# Nanobody edits against a bacterial polymerase nucleotidyl transferase domain

The target is a bacterial polymerase nucleotidyl transferase domain-containing protein.

Target sequence: MVKKTINKKVLNQILHFSNLLKEEGISYDKLILFGSFAKGTNHKYSDIDLCVVSKIFDKDYQGWFDRLWRIKSKEDIDINPMPFTPDDLTNKYYTLASEIRKTGIVIQ

Starting nanobody (VHH), numbered sequentially along the chain: QVQLVESGGGVVQPGRSLRLSCAASGFTGTIWGMGWYRQAPGKQRELVASIRADDSSTNYADSVKGRFTISRDNSKNTMYLQMNSLKPEDTAVYYCATLLLTDDYLTQYWGQGTQVTVSS

Every structure and outcome on this page is a computed prediction, and none comes from measurement.

## Trial 1: Y109W

With Y109W, the binder is expected to bind less tightly than the starting design. The edit replaces the phenol of Tyr109, in the binder's CDR3, with a larger indole. Neither version can be placed reliably on the target, so there are no contacts to explain the loss. The starting design remains the running best.

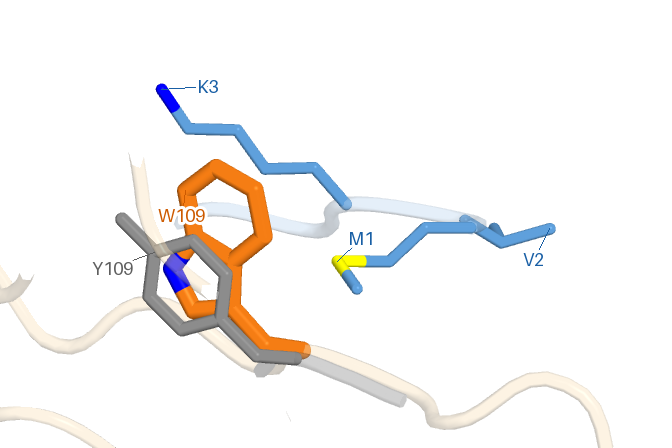
Y109W near target Met1, Val2 and Lys3, with the old side chain in gray, the new one in orange and target residues in blue. Dashes in these pictures mark polar contacts in a single prediction; the discussion ignores those that don't recur across predictions.

## Trial 2: L106E

The L106E mutation is predicted to compromise affinity for the target. It puts a negatively charged side chain in place of the hydrophobic Leu106 in CDR3. The binding geometry is uncertain both before and after, so a preference for a nonpolar residue here is only a tentative inference. The edit is dropped.

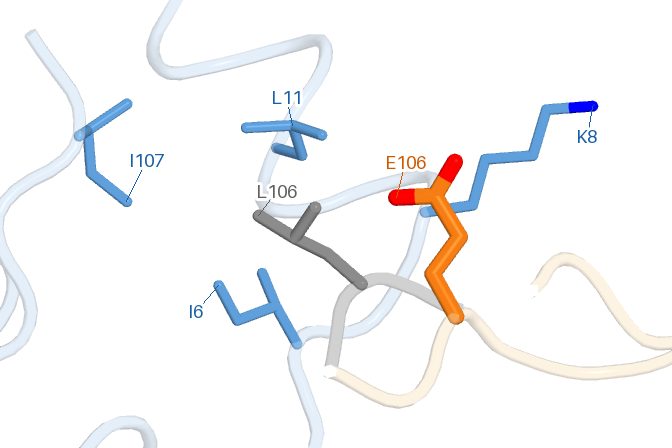
L106E with target Ile6, Lys8, Leu11 and Ile107.

## Trial 3: W32Y

Once W32Y is in place, the binder is predicted to hold the target more loosely. Position 32 in CDR1 stays aromatic, but its ring system shrinks and the indole NH gives way to a hydroxyl. Without a trustworthy model of either complex, it is unclear which change matters. The binder keeps Trp32.

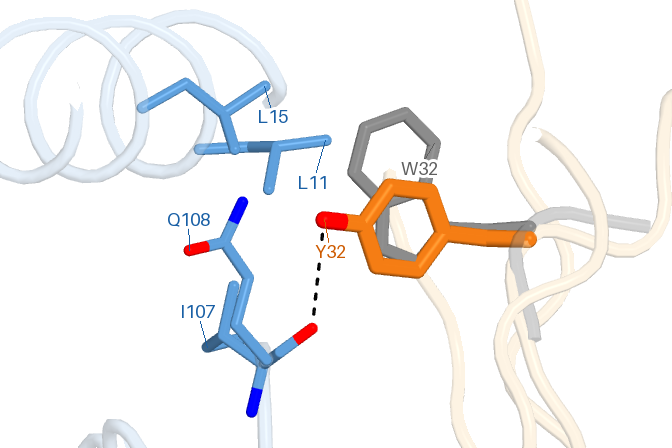
W32Y with target Leu11, Leu15, Ile107 and Gln108.

## Trial 4: L101Q

Introducing L101Q brings a decline in predicted binding. Glutamine is close in size to the binder's Leu101, in CDR3, but ends in a polar amide. Lost hydrophobic surface may be the cause, although neither design settles into a clear binding mode that could confirm it. The starting design is still the running best.

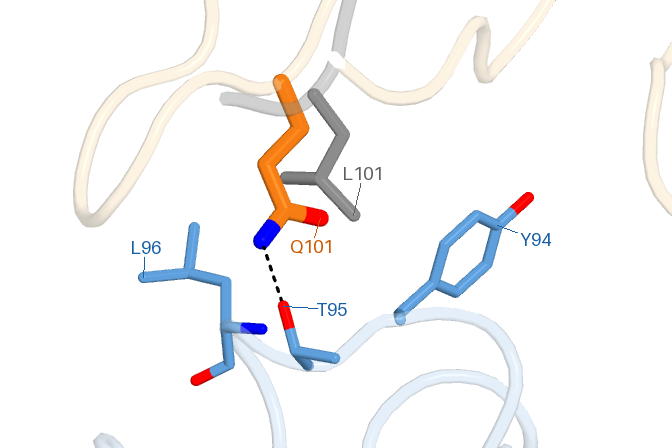
L101Q with target Tyr94, Thr95 and Leu96, the old binder overlaid on the new pose.

## Trial 5: D104E

With D104E, the binder is expected to bind more tightly. With Asp104 in CDR3 it has no dependable placement on the target. With Glu104 it gains one, in which the backbone of this residue hydrogen-bonds to the backbone of target Lys8.

The edit keeps the negative charge and adds a methylene. Since the contact runs through the main chain, the benefit may be conformational: glutamate generally suits an extended backbone better than aspartate does. The D104E variant becomes the running best.

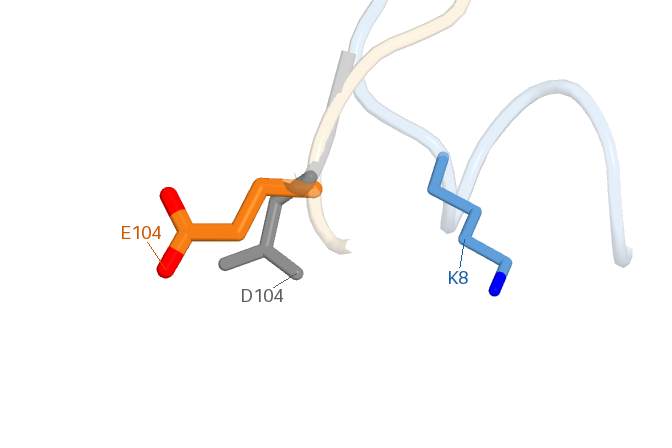
D104E with target Lys8.

## Trial 6: R52L

The R52L mutation lowers the computed affinity for the target. In the running best, Arg52 in CDR2 lies against target Gln108, the last residue of that chain. With the shorter, uncharged leucine, the binder's position becomes uncertain again. This suggests that the reach or polarity of arginine helps to seat this version of the binder, and Arg52 stays.

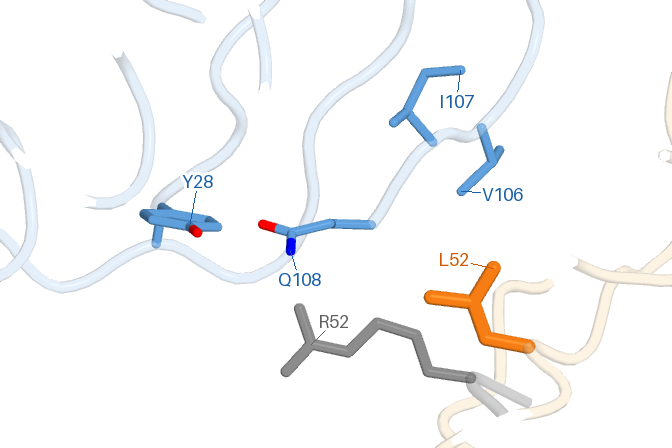
R52L with target Tyr28, Val106, Ile107 and Gln108.

## Trial 7: D54S

Once D54S is made, the binder is predicted to bind about as before. Neither aspartate nor serine at this CDR2 position keeps up any contact with the target, which may be why removing the charge matters so little. Elsewhere, binder Tyr95 comes to rest against target Met1, without a clear benefit. The edit is not carried forward.

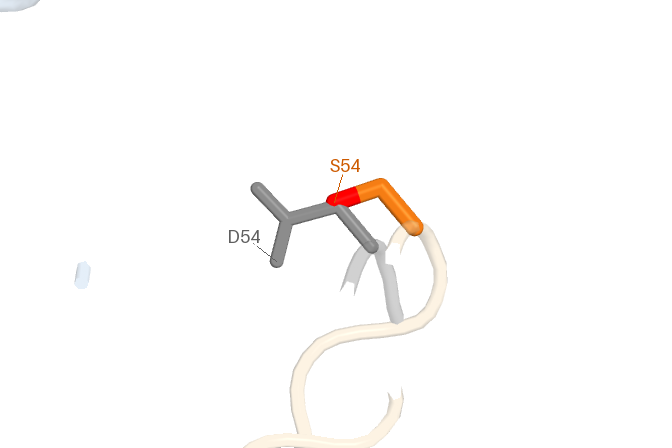
D54S, with no target residue near enough to be drawn.

## Trial 8: E104N

Introducing E104N produces a steep decline in predicted binding. Binder Glu104 has a main-chain hydrogen bond to target Lys8, whereas the Asn104 variant has no well-defined binding mode at all. Asparagine is as short as the original aspartate and also lacks its charge, so length and charge may both contribute to the advantage of glutamate. Glu104 is retained.

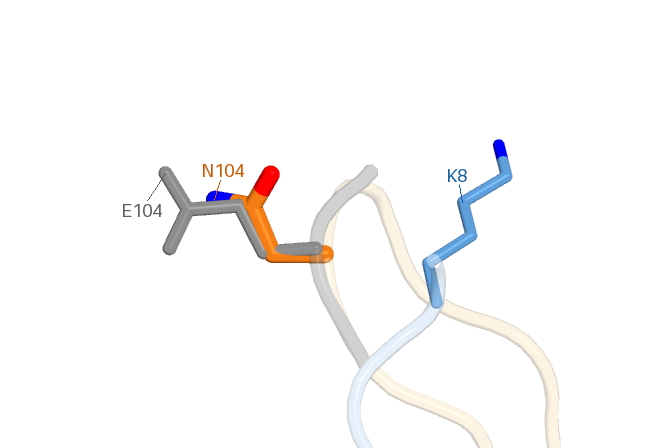
E104N with target Lys8.

## Trial 9: G33L

With G33L, the binder is expected to bind much more tightly. Gly33 in CDR1 has no side chain and no lasting contact with the target, while Leu33 just reaches the target strand at Val106, Ile107 and Gln108. Binder Leu47 also gains packing against target Val106, as does binder Leu99 against target Ile107. A hydrogen bond from binder Asn59 to target Lys30 disappears, along with a close approach between the negative charges of binder Asp62 and target Asp87.

The leucine's own contacts are light, so much of the gain probably comes from a better fit of the surrounding hydrophobic patch. The running best now carries G33L+D104E.

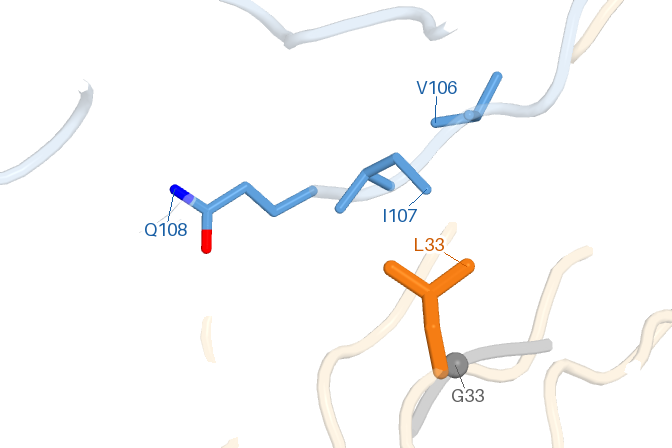
G33L with target Val106, Ile107 and Gln108.

## Trial 10: L100I

The L100I mutation boosts predicted affinity for the target. Contacts do not explain this, because neither leucine nor isoleucine at this CDR3 position touches the target consistently. One possibility is that the β-branched isoleucine steadies the loop in a shape that suits its neighbors. The edit is kept, making the running best G33L+L100I+D104E.

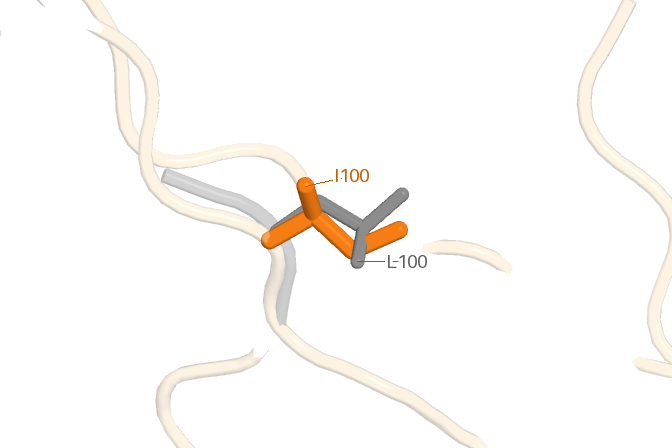
L100I, with no target residue close enough to appear.

## Trial 11: R52L

Once R52L is applied to this running best, the binder is expected to bind about as tightly as before. Binder Arg52 rests against target Gln108 and hydrogen-bonds to it, but also sits near the positive charge of target Lys22. Leu52 keeps the packing and loses both the hydrogen bond and the like-charge pairing, changes that plausibly cancel.

The same edit is unfavorable in trial 6, so its effect appears to depend on the rest of the binder. Arg52 stays.

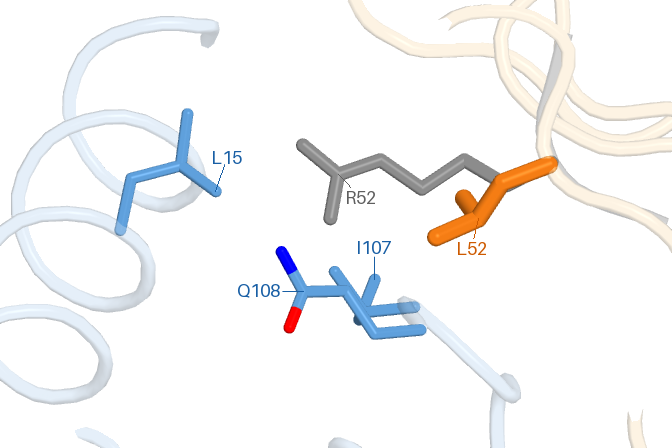
R52L with target Leu15, Ile107 and Gln108.

## Trial 12: L33F

Introducing L33F gives a decline in modelled binding. Where binder Leu33 only grazes the target strand, Phe33 presses against target Val106 and Gln108. Binder Tyr105 gains contact with target Asn7, but binder Arg52 loses its hydrogen bond to target Gln108. The rigid ring may be too bulky to fit without disturbing its neighbors, so closer contact need not mean a better design. Leu33 is retained.

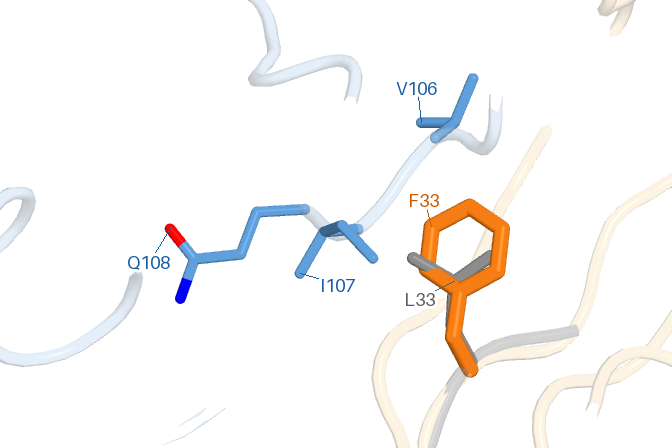
L33F with target Val106, Ile107 and Gln108.

## Trial 13: L101G

With L101G, the binder is expected to bind far less tightly. Binder Leu101 lies against Lys8 and Leu11 on a target helix, whereas glycine makes no stable contact, and the binder shifts. Binder Trp32 leaves target Leu11 and Leu15 for Lys8, and loses its hydrogen bond to the backbone of target Ile107. Binder Leu47 now meets target Gln108, and binder Arg52 meets target Leu15.

Taken with L101Q, this suggests that Leu101 is a hydrophobic anchor that keeps the binder aligned on the helix. The edit is dropped.

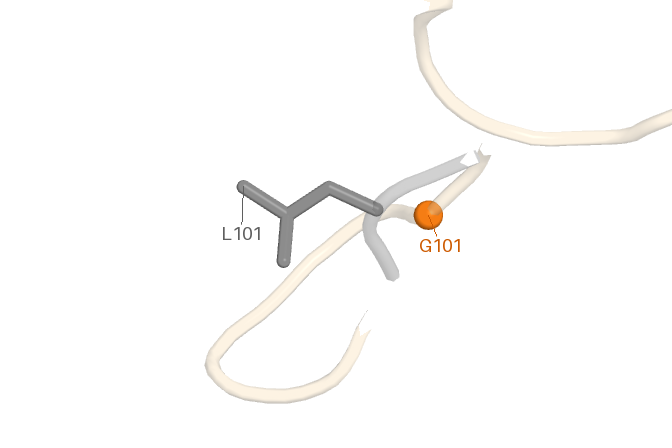
L101G with the old binder overlaid on the new pose and no target residue near enough to be drawn.

## Trial 14: L33K

The L33K mutation severely compromises predicted affinity. Like leucine, binder Lys33 brushes target Val106, Ile107 and Gln108. However, binder Leu99 loses its packing against target Ile107, and binder Arg52 no longer rests against target Gln108 or lies near target Lys22.

Bringing a charge into a largely nonpolar patch probably costs more than is gained by easing the repulsion at Lys22. Of the residues tried here, the medium-sized, hydrophobic leucine fares best, and it stays.

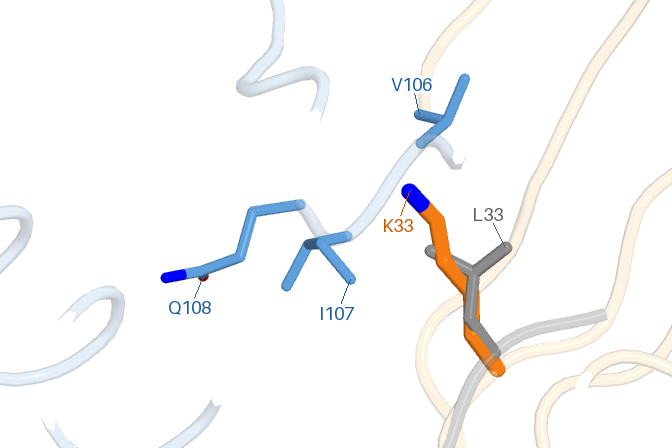
L33K with target Val106, Ile107 and Gln108.

## Trial 15: L106T

Once L106T is in place, the binder is predicted to bind much more loosely. Binder Leu106 pairs its backbone with that of target Ile6 and sets its side chain against target Leu11. With Thr106, the complex can no longer be modelled with confidence. Threonine usually suits strands, so the likelier problem is a side chain too short and polar to cover Leu11. The running best is unchanged.

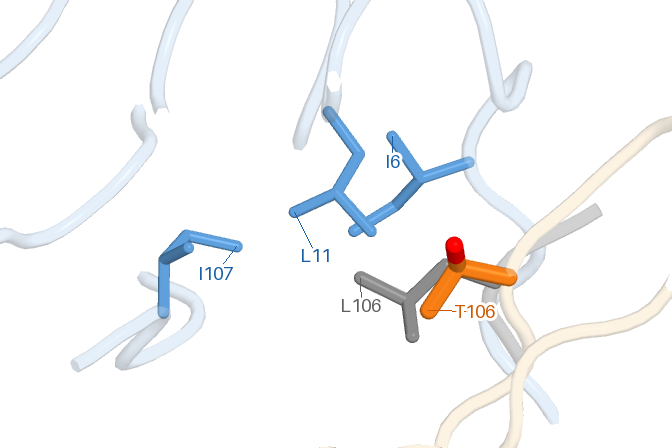
L106T with target Ile6, Leu11 and Ile107.

## Trial 16: L99N

Introducing L99N weakens predicted binding. Leu99 in CDR3 nestles against target Ile105 and Ile107, while Asn99 instead forms a hydrogen bond to the backbone of target Val106. Binder Leu106 also gains packing against target Ile6. These additions apparently fail to repay the lost hydrophobic contact, perhaps because the amide must give up bonds to water to enter the interface. Leu99 stays.

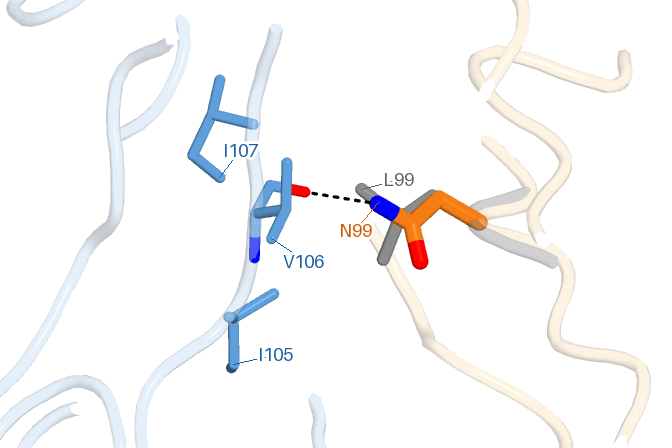
L99N with target Ile105, Val106 and Ile107.

## Trial 17: L106Y

With L106Y, the binder is expected to bind far less tightly. The arrangement in which binder Leu106 pairs with target Ile6 and covers target Leu11 gives way to an uncertain placement. Tyrosine may be too large for the space beside the helix. Since glutamate and threonine also fare worse, the site seems to need both the size and the nonpolar character of leucine, which is retained.

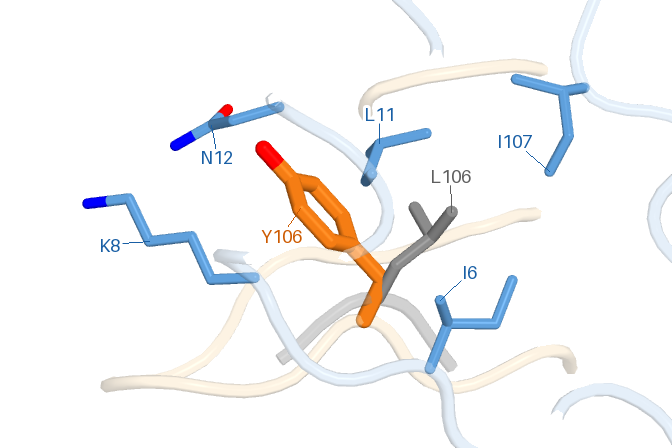
L106Y with target Ile6, Lys8, Leu11, Asn12 and Ile107.

## Trial 18: L99T

The L99T mutation reduces computed affinity for the target. Binder Leu99 sits against target Ile105 and Ile107, but Thr99 only skims Ile105 and Val106. Binder Leu106 gains contact with target Ile6. Against that, binder Gln44 and Leu47 lose their packing with target Lys102 and Val106, respectively, and binder Arg52 loses its hydrogen bond to target Gln108.

As with asparagine, a smaller, more polar residue seems unable to cover the target's isoleucines. The edit is not kept.

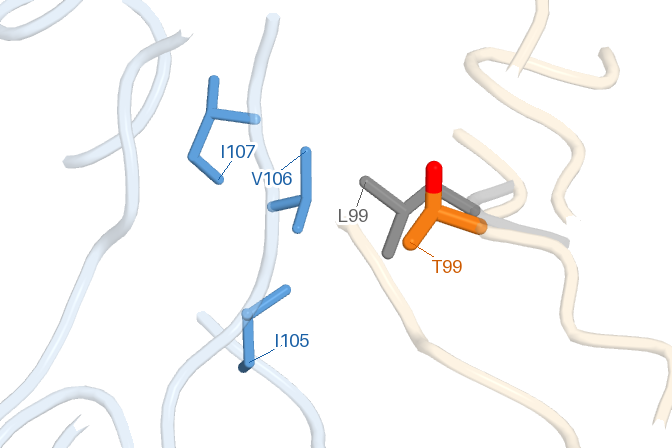
L99T with target Ile105, Val106 and Ile107.

## Trial 19: Q108Y

Once Q108Y is made in CDR3, the binder is predicted to bind much more loosely. The main-chain hydrogen bond from binder Gln108 to target Lys4 survives in Tyr108, which also leans on target Ile105. Binder Leu4 gains contact with target Met1, and binder Arg45 forms hydrogen bonds to the backbones of target Arg101 and Gly104. Meanwhile, binder Tyr95 and Trp110 come away from target Met1, and binder Thr107 loses its hydrogen bond to target Thr5.

Making room for the ring may disturb the fit along the target's N-terminus by more than the new contacts can offset. The binder keeps Gln108.

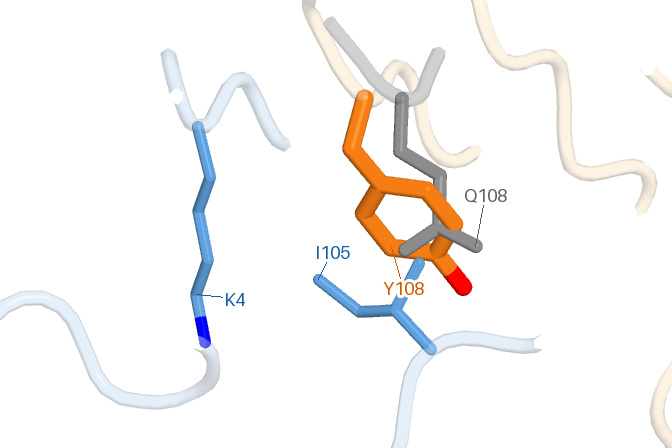
Q108Y with target Lys4 and Ile105.

## The resulting design

The overall best is G33L+L100I+D104E. It is predicted to bind much more tightly than the starting design, and its interface is modelled with moderate confidence.

Final sequence: QVQLVESGGGVVQPGRSLRLSCAASGFTGTIWLMGWYRQAPGKQRELVASIRADDSSTNYADSVKGRFTISRDNSKNTMYLQMNSLKPEDTAVYYCATLILTDEYLTQYWGQGTQVTVSS

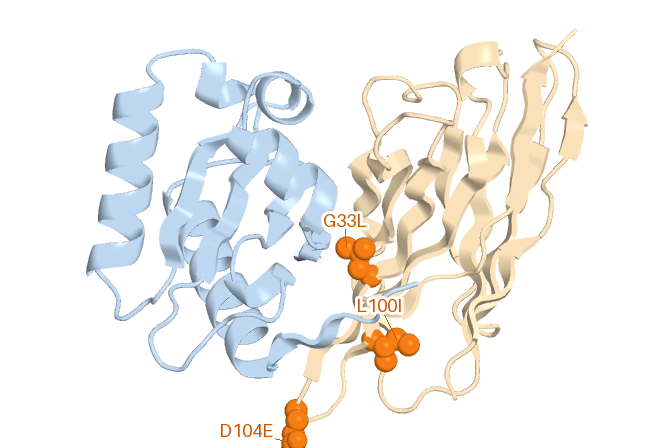
The whole final complex, with the target in pale blue, the binder in pale orange and the side chains that differ from the start as orange spheres.

## What this target wants from a binder

The predictions favor a CDR3 that runs alongside the target's N-terminal strand. Binder Glu104, Leu106 and Gln108 pair backbone to backbone with target Lys8, Ile6 and Lys4, respectively. Binder Thr107 hydrogen-bonds to target Thr5, and binder Tyr95 and Trp110 cover target Met1. Side chains matter even where the bond is through the backbone: glutamate is preferred to aspartate or asparagine at binder position 104, and glutamine to tyrosine at 108.

They also favor well-fitted hydrophobic residues over the target helix bearing Leu11 and Leu15 and the target strand from Ile105 to Ile107. On the binder, that means tryptophan at 32 and leucine at 33, 99, 101 and 106, supported by framework Leu47. Isoleucine is preferred to leucine at 100 despite making no steady contact. Serine at 54 makes little difference, and the same holds for leucine at 52 once Leu33 and Ile100 are present.

The changes to avoid, on these predictions, are polar or charged replacements for the binder's leucines at 33, 99, 101 and 106, glycine at 33 or 101, and aromatic rings at 33, 106 or 108. Swapping one aromatic for another, as in W32Y and Y109W, is also unfavorable in the starting design. New contacts tend not to pay when they come at the expense of the hydrophobic patch or the fit along the target's N-terminus.